Student: The target is an FGGY family carbohydrate kinase from Burkholderiaceae, possibly just one domain of it: MFLGIDLGTTELKALLLADNGHVVGTARYPLEISRPRHRWSEQDPEDWWRATRIALATLRKNYPDAFARI

The starting antibody Fv, numbered sequentially along each chain, is: VH: EVHLVESGGGLVQPGRSLRLSCAASGFTFSDNYMHWVRQAPGKGLEWVSDISHDGSGTGYADSVKGRFTVSRDNAKNSLYLQMNSLRGEDTAIYYCAKDMGLAALDDDDGTAVWGQGTTVTVSS VL: DIQMTQSPILLSASVGDRVTITCRASQSDDNYFNWYQQRTNGSPRLLIYADRFRASGVPSRFSGSGSGTDFTLTINSLQPDDEADYYCQQTSADTPLTFGAGTRLEIK

Folding the sequences together gives this model.
């Protein structure tokens, strides 16, 4: 059981993958489309981290058995 | 479009049982965390119970623990609430609610839908 | 347990006003916040999800903001149809779904 994280421009998506590559479950958290240059690096890492924590917690809540096998 | 229809409410005496049903359509029911939420007359919203996508994880509010049982039948796209030992304080409109949209791949971008509710009245 | 403190309990305002409703959680921000509107005799309707994103079909005069434990719903240019009860709600994998006590918005 593997965990994949896909950081897109409008959302973060976390995936639980079986050994055969099938998607067992997903969770996503939207990302704000920011004005790049001014605050890109200072805001994106904290927003990314929060989105990751929430997406993982969502996967754990909805797919507890699969999540435990990562 | 997401659609949830609750049924099974009614007038019952204290100590009796009711079973509520919720029929779901317009989304992949078997991928979604589901909730029961109630609202007593003139009061706010109160979470009652939840259930994971396959039924392996369940949760209950302290006020209903031991008396209510949540279940689901993913083949029928249906959510259930068995309510035993009913009390006057269980009088409420009961809503079935899809989890707020973050747990699935589908194009449901956070459009949580609540049914119109089913009314349970517990009175002697 | 997470406690949700929502304020004000009652808000009276005029068409065109800008109004603000606040919600504070007692614990950390591993959770996300939603805002619901409930008109008289209606079911709850999702307005804002994931702290600040408008649900489909929600007018742009509704906005959500906040971080950590403090979250805000703002309604700009209040309309008559905005008369309703408003609830904040948070969710977590490890805690029960929790609602604020609600805010009744009355239009003068």
């Amino acid at each position: 059981m593997f965990l994949g994280i896909d950081l897109g421009t409008t959302e973060l998506k976390a995936l639980l993958l079986a050994d055969n590559g099938h998607v067992v479950g997903t969770a996503r958290y939207p990302l704000e489309i920011s004005r790049p240059r001014h605050r890109w690096s200072e805001q994106d890492p904290e927003d990314w981290w929060r989105a990751t924590r929430i997406a993982l917690a969502t996967l754990r809540k909805n797919y507890p058995d699969a999540f435990a096998r990562i | 479009e997401v659609h949830l229809v609750e049924s099974g409410g009614g007038l019952v005496q204290p100590g009796r049982s009711l079973r509520l049903s919720c029929a779901a359509s317009g989304f992949t029911f078997s991928d979604n965390y589901m909730h029961w939420v109630r609202q007593a007359p003139g009061k706010g919203l109160e979470w009652v119970s939840d259930i994971s996508h396959d039924g392996s994880g369940t949760g209950y509010a302290d006020s209903v623990k031991g008396r209510f049982t949540v279940s689901r039948d993913n083949a029928k796209n249906s959510l259930y609430l068995q309510m035993n030992s009913l009390r006057g304080e269980d009088t409420a409109i009961y809503y079935c609610a899809k989890d707020m949209g973050l747990a699935a791949l589908d194009d449901d971008d956070g459009t949580a839908v609540w049914g119109q509710g089913t009314t349970v009245t517990v009175s002697s | 347990d997470i406690q949700m403190t929502q304020s004000p309990i009652l808000l009276s305002a005029s068409v065109g006003d800008r109004v603000t409703i606040t919600c504070r959680a007692s614990q950390s921000d591993d959770n996300y916040f939603n805002w619901y509107q409930q008109r008289t005799n209606g079911s709850p309707r999702l307005l804002i999800y994931a702290d600040r994103f408008r649900a489909s079909g929600v007018p742009s005069r509704f906005s959500g903001s906040g971080s950590g434990t403090d979250f805000t719903l703002t309604i700009n240019s209040l309309q008559p149809d905005d008369e309703a009860d408003y609830y904040c709600q948070q969710t977590s994998a490890d805690t029960p779904l929790t609602f604020g006590a609600g805010t009744r918005l009355e239009i003068k």

Tutor: All structures and binding effects here are computed predictions, not experimental measurements.

Student: What happens with heavy N32→F and light D30→I?

Tutor: The pair is expected to hurt. Heavy N32 in CDR-H1 only grazes target N62, while light D30 in CDR-L1 forms a salt bridge with target R53, which isoleucine cannot make. The variant has no reliable pose, so its contacts cannot be read. The starting design remains the reference, our best so far.

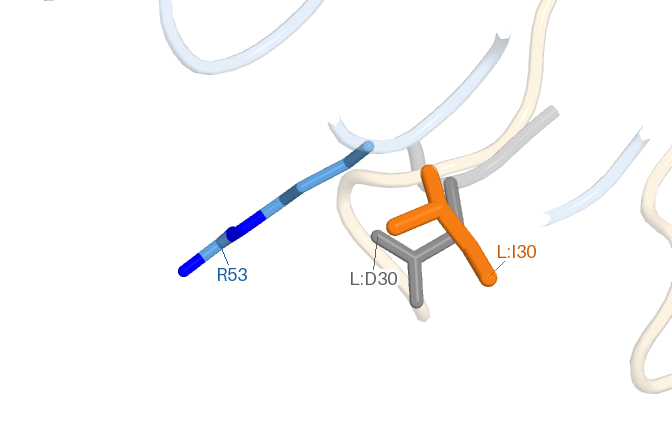
Light D30→I is shown near target R53, with the old side chain gray, the new one orange and target residues blue. The close-ups each come from a single predicted structure, whose polar contacts are dashed; some don't hold up in repeat predictions, and the text doesn't count them.

Student: And heavy L102→T with light A50→W?

Tutor: This step comes out behind in the prediction and is dropped. Heavy L102 in CDR-H3 hydrogen-bonds to target R28, backbone to backbone, and light A50 in CDR-L2 nestles against target Y29 and P30. Tryptophan may be too bulky there, but without a trustworthy pose that is a guess.

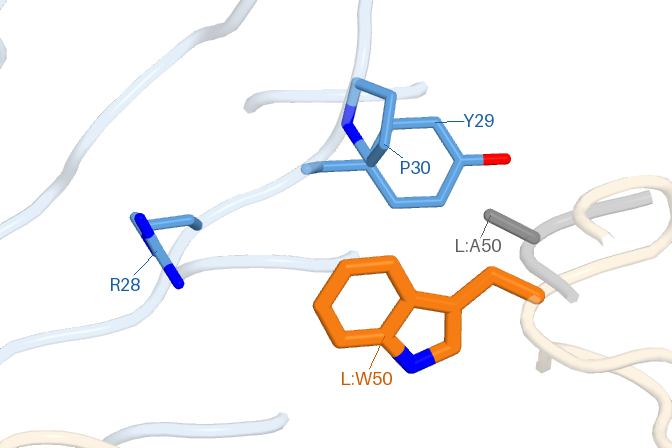
Light A50→W is shown with target R28, Y29 and P30.

Student: What about heavy S52→N and heavy G57→N?

Tutor: The design is more likely to bind, by the model, and becomes the reference. In CDR-H2, the serine only brushes target K61 and N62, and the glycine has no steady contact. Now heavy N52 rests against target N62 and hydrogen-bonds to its backbone, while heavy N57 bonds to the backbone of target K61. Neighboring heavy H53 gains a hydrogen bond to target N62 too. Amide side chains plausibly suit this helix end, where backbone carbonyls tend to be exposed.

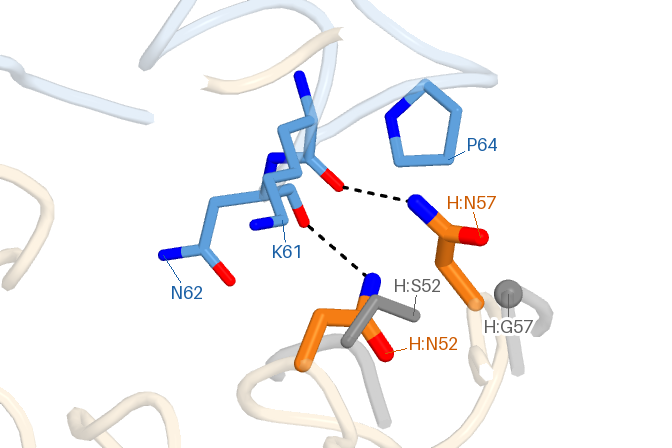
Heavy S52→N and G57→N are shown with target K61, N62 and P64.

Student: How do light R52→W and light F53→W fare?

Tutor: They are expected to hurt, so the reference stays. In CDR-L2, light R52 has a salt bridge with target E32, whereas its replacement merely skims target R50. Light F53 lies against target P30, L31 and E32, and tryptophan keeps only the latter two. The larger rings apparently do not repay the lost charge pairing and fit.

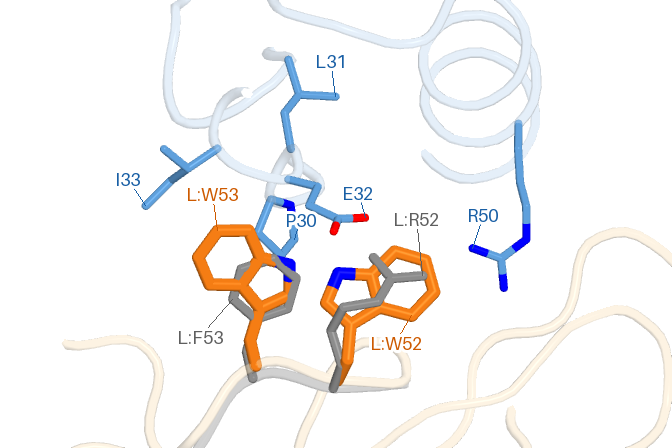
Light R52→W and F53→W are shown with target P30, L31, E32 and R50.

Student: What do heavy A103→S and heavy G110→Y do?

Tutor: They come out ahead in the prediction, and both are carried forward. In CDR-H3, heavy A103 bonds through its backbone to target N62 and Y63. Serine instead bonds through its backbone to target T26 and uses its hydroxyl to reach target N62. Where glycine hardly meets target R28, heavy Y110 lays its ring against target R28 and P30 and hydrogen-bonds to target E11. Either substitution could contribute, even though heavy D107 now sits near the like-charged target E11.

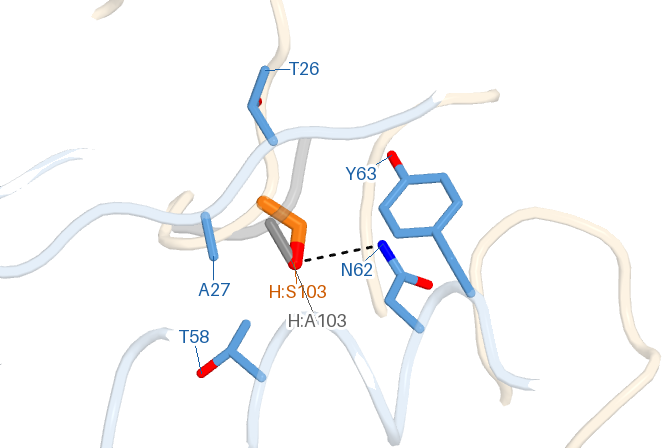
Heavy A103→S is shown with target T26, N62 and Y63.

Student: What of heavy H53→R with light D29→V?

Tutor: The model makes this variant far less likely to bind, and it is discarded. Heavy H53 hydrogen-bonds with both backbone and side chain of target N62 and leans on target Y63. Light D29 in CDR-L1 has no steady target contact. No dependable pose emerges, so I cannot say which substitution is responsible.

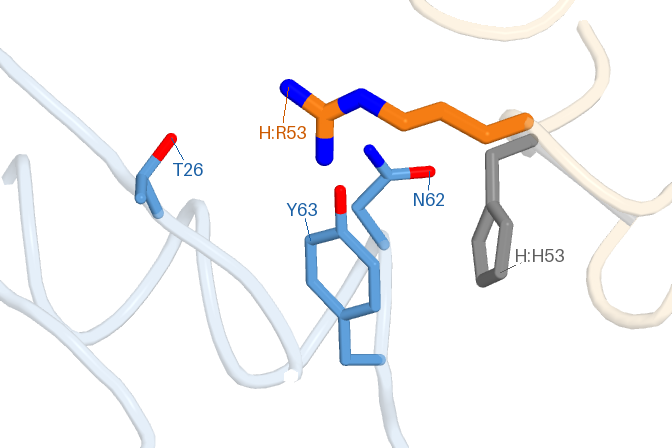
Heavy H53→R is shown with target T26, N62 and Y63, with the variant laid onto the earlier design's pose.

Student: And heavy T58→I with light D94→Q?

Tutor: The prediction is about level, leaving the reference in place. Heavy position 58 in CDR-H2 makes no lasting contact either way. Light D94 in CDR-L3 gives up its salt bridge with target R60, which glutamine scarcely reaches, and some heavy-chain contacts with target G25, T26 and N62 go too. That salt bridge seems dispensable.

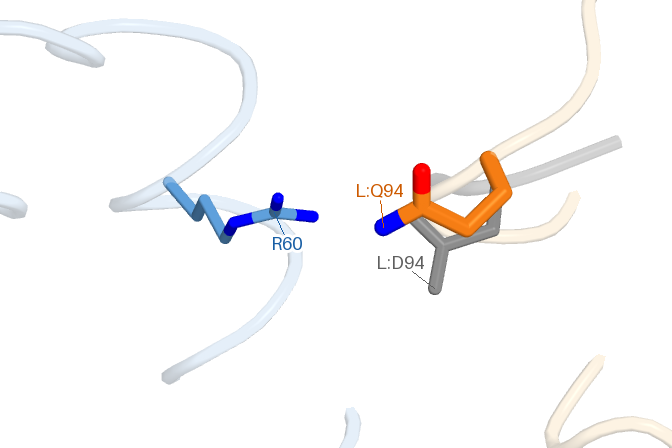
Light D94→Q is shown with target R60.

Student: What if heavy H53→R is paired with heavy T58→I?

Tutor: Predicted binding is about the same, and neither is kept. Heavy I58 again stays clear of the target. Arginine retains the backbone hydrogen bond to target N62 and the packing against target N62 and Y63, but loses the histidine's side-chain bonds. Meanwhile heavy N52 gains a bond to the backbone of target K61. Arginine can thus be tolerated, which suggests the earlier large setback involves light D29→V, alone or in combination, perhaps through loop shape.

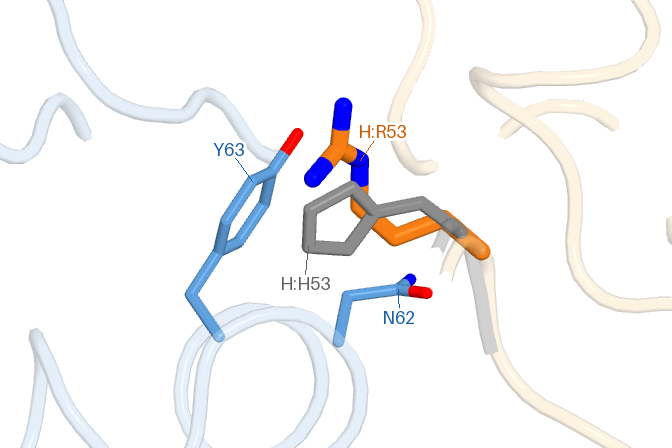
Heavy H53→R is shown with target N62 and Y63.

Student: How about heavy Y33→F and light D30→L?

Tutor: They are expected to make little difference, so the reference holds. In CDR-H1, phenylalanine covers target K61 and N62 just as tyrosine does, suggesting the hydroxyl adds little. Leucine loses the salt bridge with target R53 but still lies alongside it. Losing that charge is therefore probably not enough to explain the first step.

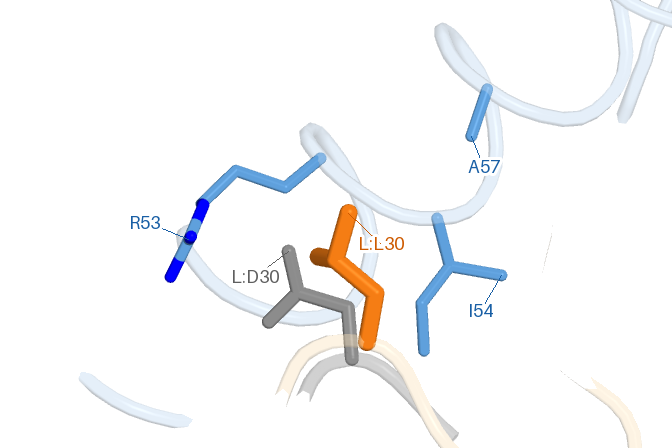
Light D30→L is shown with target R53, I54 and A57.

Student: What follows from heavy N52→S and heavy Y110→G?

Tutor: The design falls far behind in the prediction, so asparagine and tyrosine stay. Restoring the starting residues leaves both positions without steady contact, removing heavy N52's hold on target N62 and heavy Y110's on target E11, R28 and P30. A salt bridge from heavy D50 to target K61 also disappears, as do backbone bonds from heavy D31 and H53 to target N62. The pair appears important, though their shares cannot be separated.

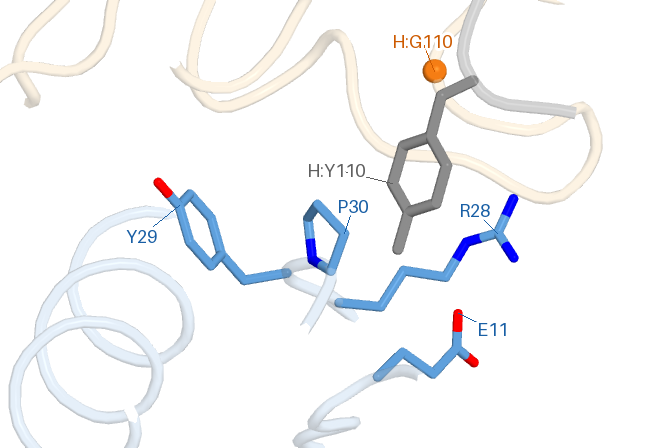
Heavy Y110→G is shown with target E11, R28, Y29 and P30.

Student: And light A50→T with light D51→W?

Tutor: These are expected to hurt and are set aside. Threonine keeps alanine's contact with target Y29 and P30. Next door in CDR-L2, light D51 loses its salt bridge with target R50, and tryptophan makes only glancing contact with target Y29 and R50. The lost charge pair is the likelier cause.

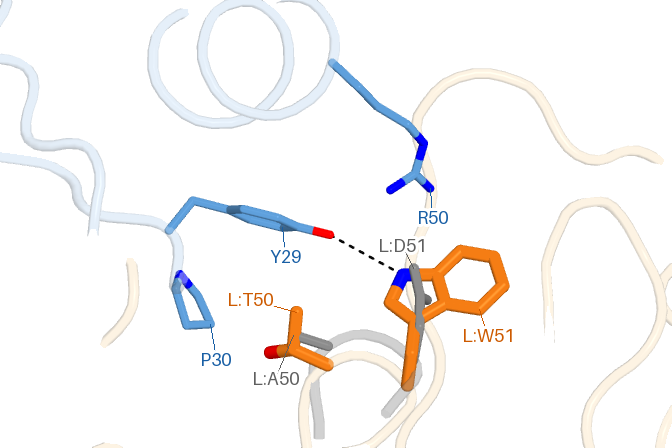
Light A50→T and D51→W are shown with target Y29, P30 and R50.

Student: What about light D51→S and light F53→D?

Tutor: Binding is less likely, by the model, and the reference is unchanged. Serine abandons the salt bridge with target R50. The new light D53 picks up that arginine and hydrogen-bonds to target Y29, but it gives up the ring's packing on target P30, L31 and E32 and puts negative charge near target E32. CDR-H3 contacts shift as well. Moving the acid seems a poor trade for the aromatic contact.

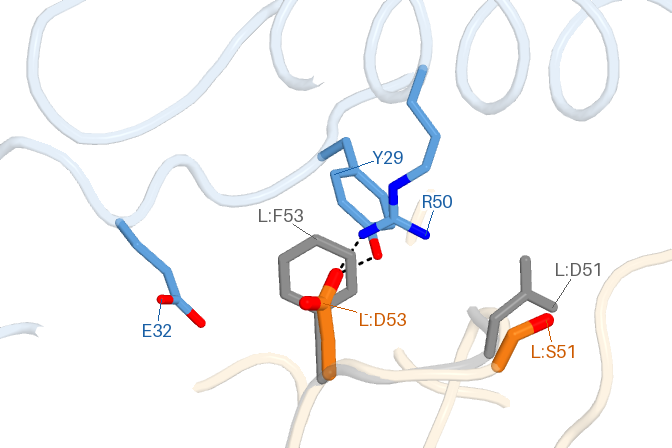
Light F53→D and D51→S are shown with target Y29, E32 and R50, with the old binder laid onto the new pose.

Student: How do heavy Y33→D and heavy Y110→M turn out?

Tutor: They come out behind in the prediction and are not kept. Aspartate hydrogen-bonds to target N62 but no longer covers target K61 and N62, and heavy D31 and H53 lose bonds to target N62. Methionine preserves the packing against target R28 and P30 but cannot replace tyrosine's hydrogen bond to target E11. Either change could account for the decline.

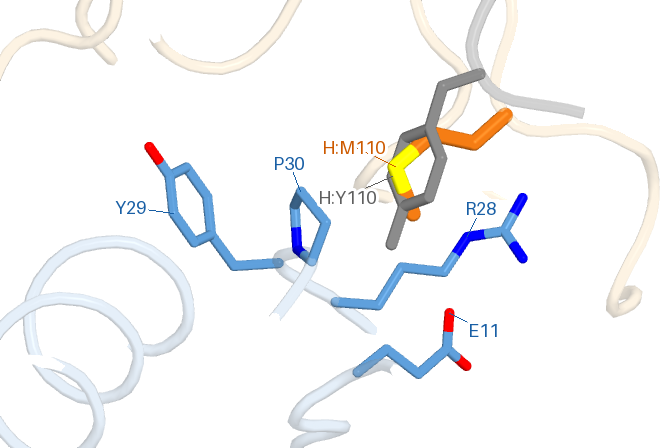
Heavy Y110→M is shown with target E11, R28, Y29 and P30.

Student: And heavy L105→F with light N31→I?

Tutor: The prediction hardly moves, and the reference stands. In CDR-H3, phenylalanine extends leucine's contact with target G25 and T26 to target V23, without evident benefit. Light position 31 in CDR-L1 bonds to target R50 through its backbone, so isoleucine keeps that bond.

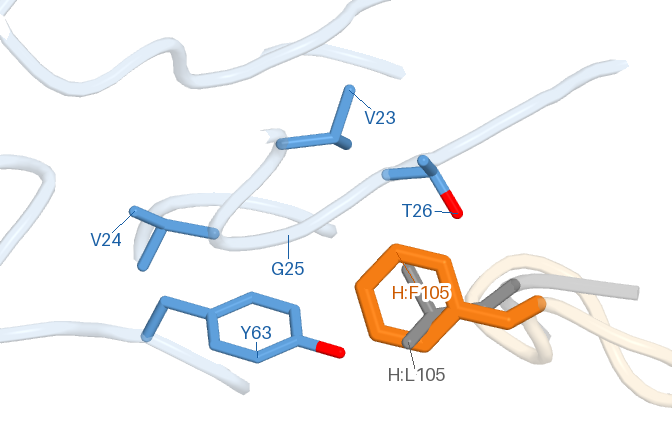
Heavy L105→F is shown with target V23, G25 and T26.

Student: What do heavy M100→L and light N31→S bring?

Tutor: They are expected to help, and both join the reference. Heavy position 100 in CDR-H3 has no steady target contact before or after, and light S31 keeps the same backbone bond to target R50. Elsewhere, heavy S103 gains a bond to the backbone of target T26 and contact with target Y63, while heavy A104 and L105 lose contacts with target T26 and G25, respectively. The loop may settle differently, but the substituted residues' own contacts do not explain the gain.

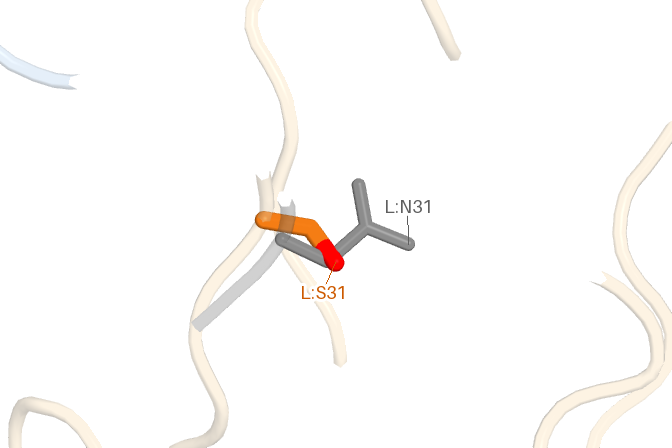
Light N31→S is shown, with no target residue close enough to be drawn.

Student: What about heavy Y33→I and heavy D50→S?

Tutor: The model finds this design more likely to bind, so it becomes the reference. Isoleucine stays against target N62 but leaves target K61, and serine in CDR-H2 gives up the salt bridge to that lysine. These lost contacts do not explain an improvement. Smaller residues might let neighboring loops sit better, but that is conjecture.

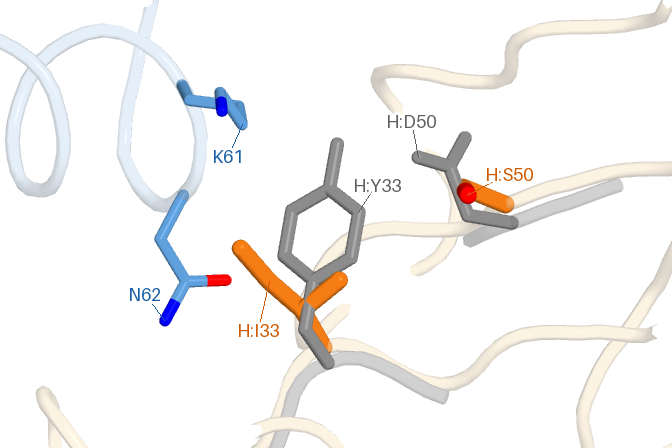
Heavy Y33→I and D50→S are shown with target K61 and N62.

Student: Which design is best overall?

Tutor: This last one, which comes out far ahead of the start in the prediction and has a confidently modelled interface. It carries heavy Y33→I, D50→S, S52→N, G57→N, M100→L, A103→S and G110→Y, plus light N31→S. Its sequence is: VH: EVHLVESGGGLVQPGRSLRLSCAASGFTFSDNIMHWVRQAPGKGLEWVSSINHDGSNTGYADSVKGRFTVSRDNAKNSLYLQMNSLRGEDTAIYYCAKDLGLSALDDDDYTAVWGQGTTVTVSS VL: DIQMTQSPILLSASVGDRVTITCRASQSDDSYFNWYQQRTNGSPRLLIYADRFRASGVPSRFSGSGSGTDFTLTINSLQPDDEADYYCQQTSADTPLTFGAGTRLEIK

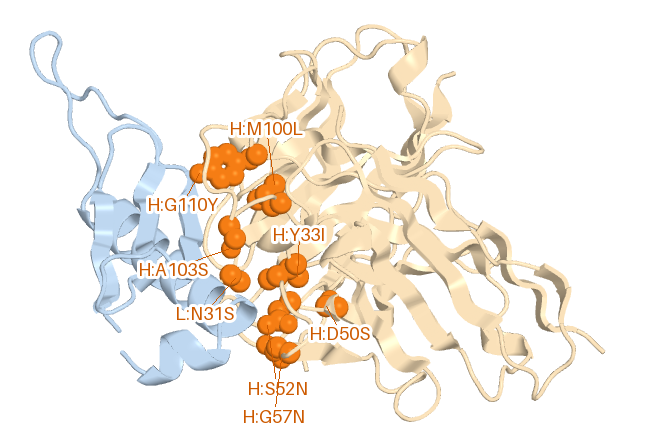
The final complex is shown with the target pale blue, the binder pale orange and side chains that differ from the start as orange spheres.

Student: So what does this target want from a binder?

Tutor: The predictions favor hydrogen bonding around target K61 and N62, from asparagines at heavy 52 and 57, histidine at heavy 53 and serine at heavy 103, with a nonpolar side chain at heavy 33. Along the target strand, they favor CDR-H3 backbone bonds to T26 and R28, and tyrosine at heavy 110, which both covers target R28 and P30 and reaches target E11.

On the light chain, they favor a small residue at 50 against target Y29 and P30, phenylalanine at 53, an acid at 51 for target R50 and arginine at 52 for target E32. The salt bridges to target R53, R60 and K61 look more expendable. Since substitutions come in pairs, these preferences are inferences. The predictions argue against tryptophan across light 50 to 53, an acid at heavy 33 or light 53, and stripping heavy N52 and Y110 together. They also call for care with residues such as light D29, which may matter without touching the target.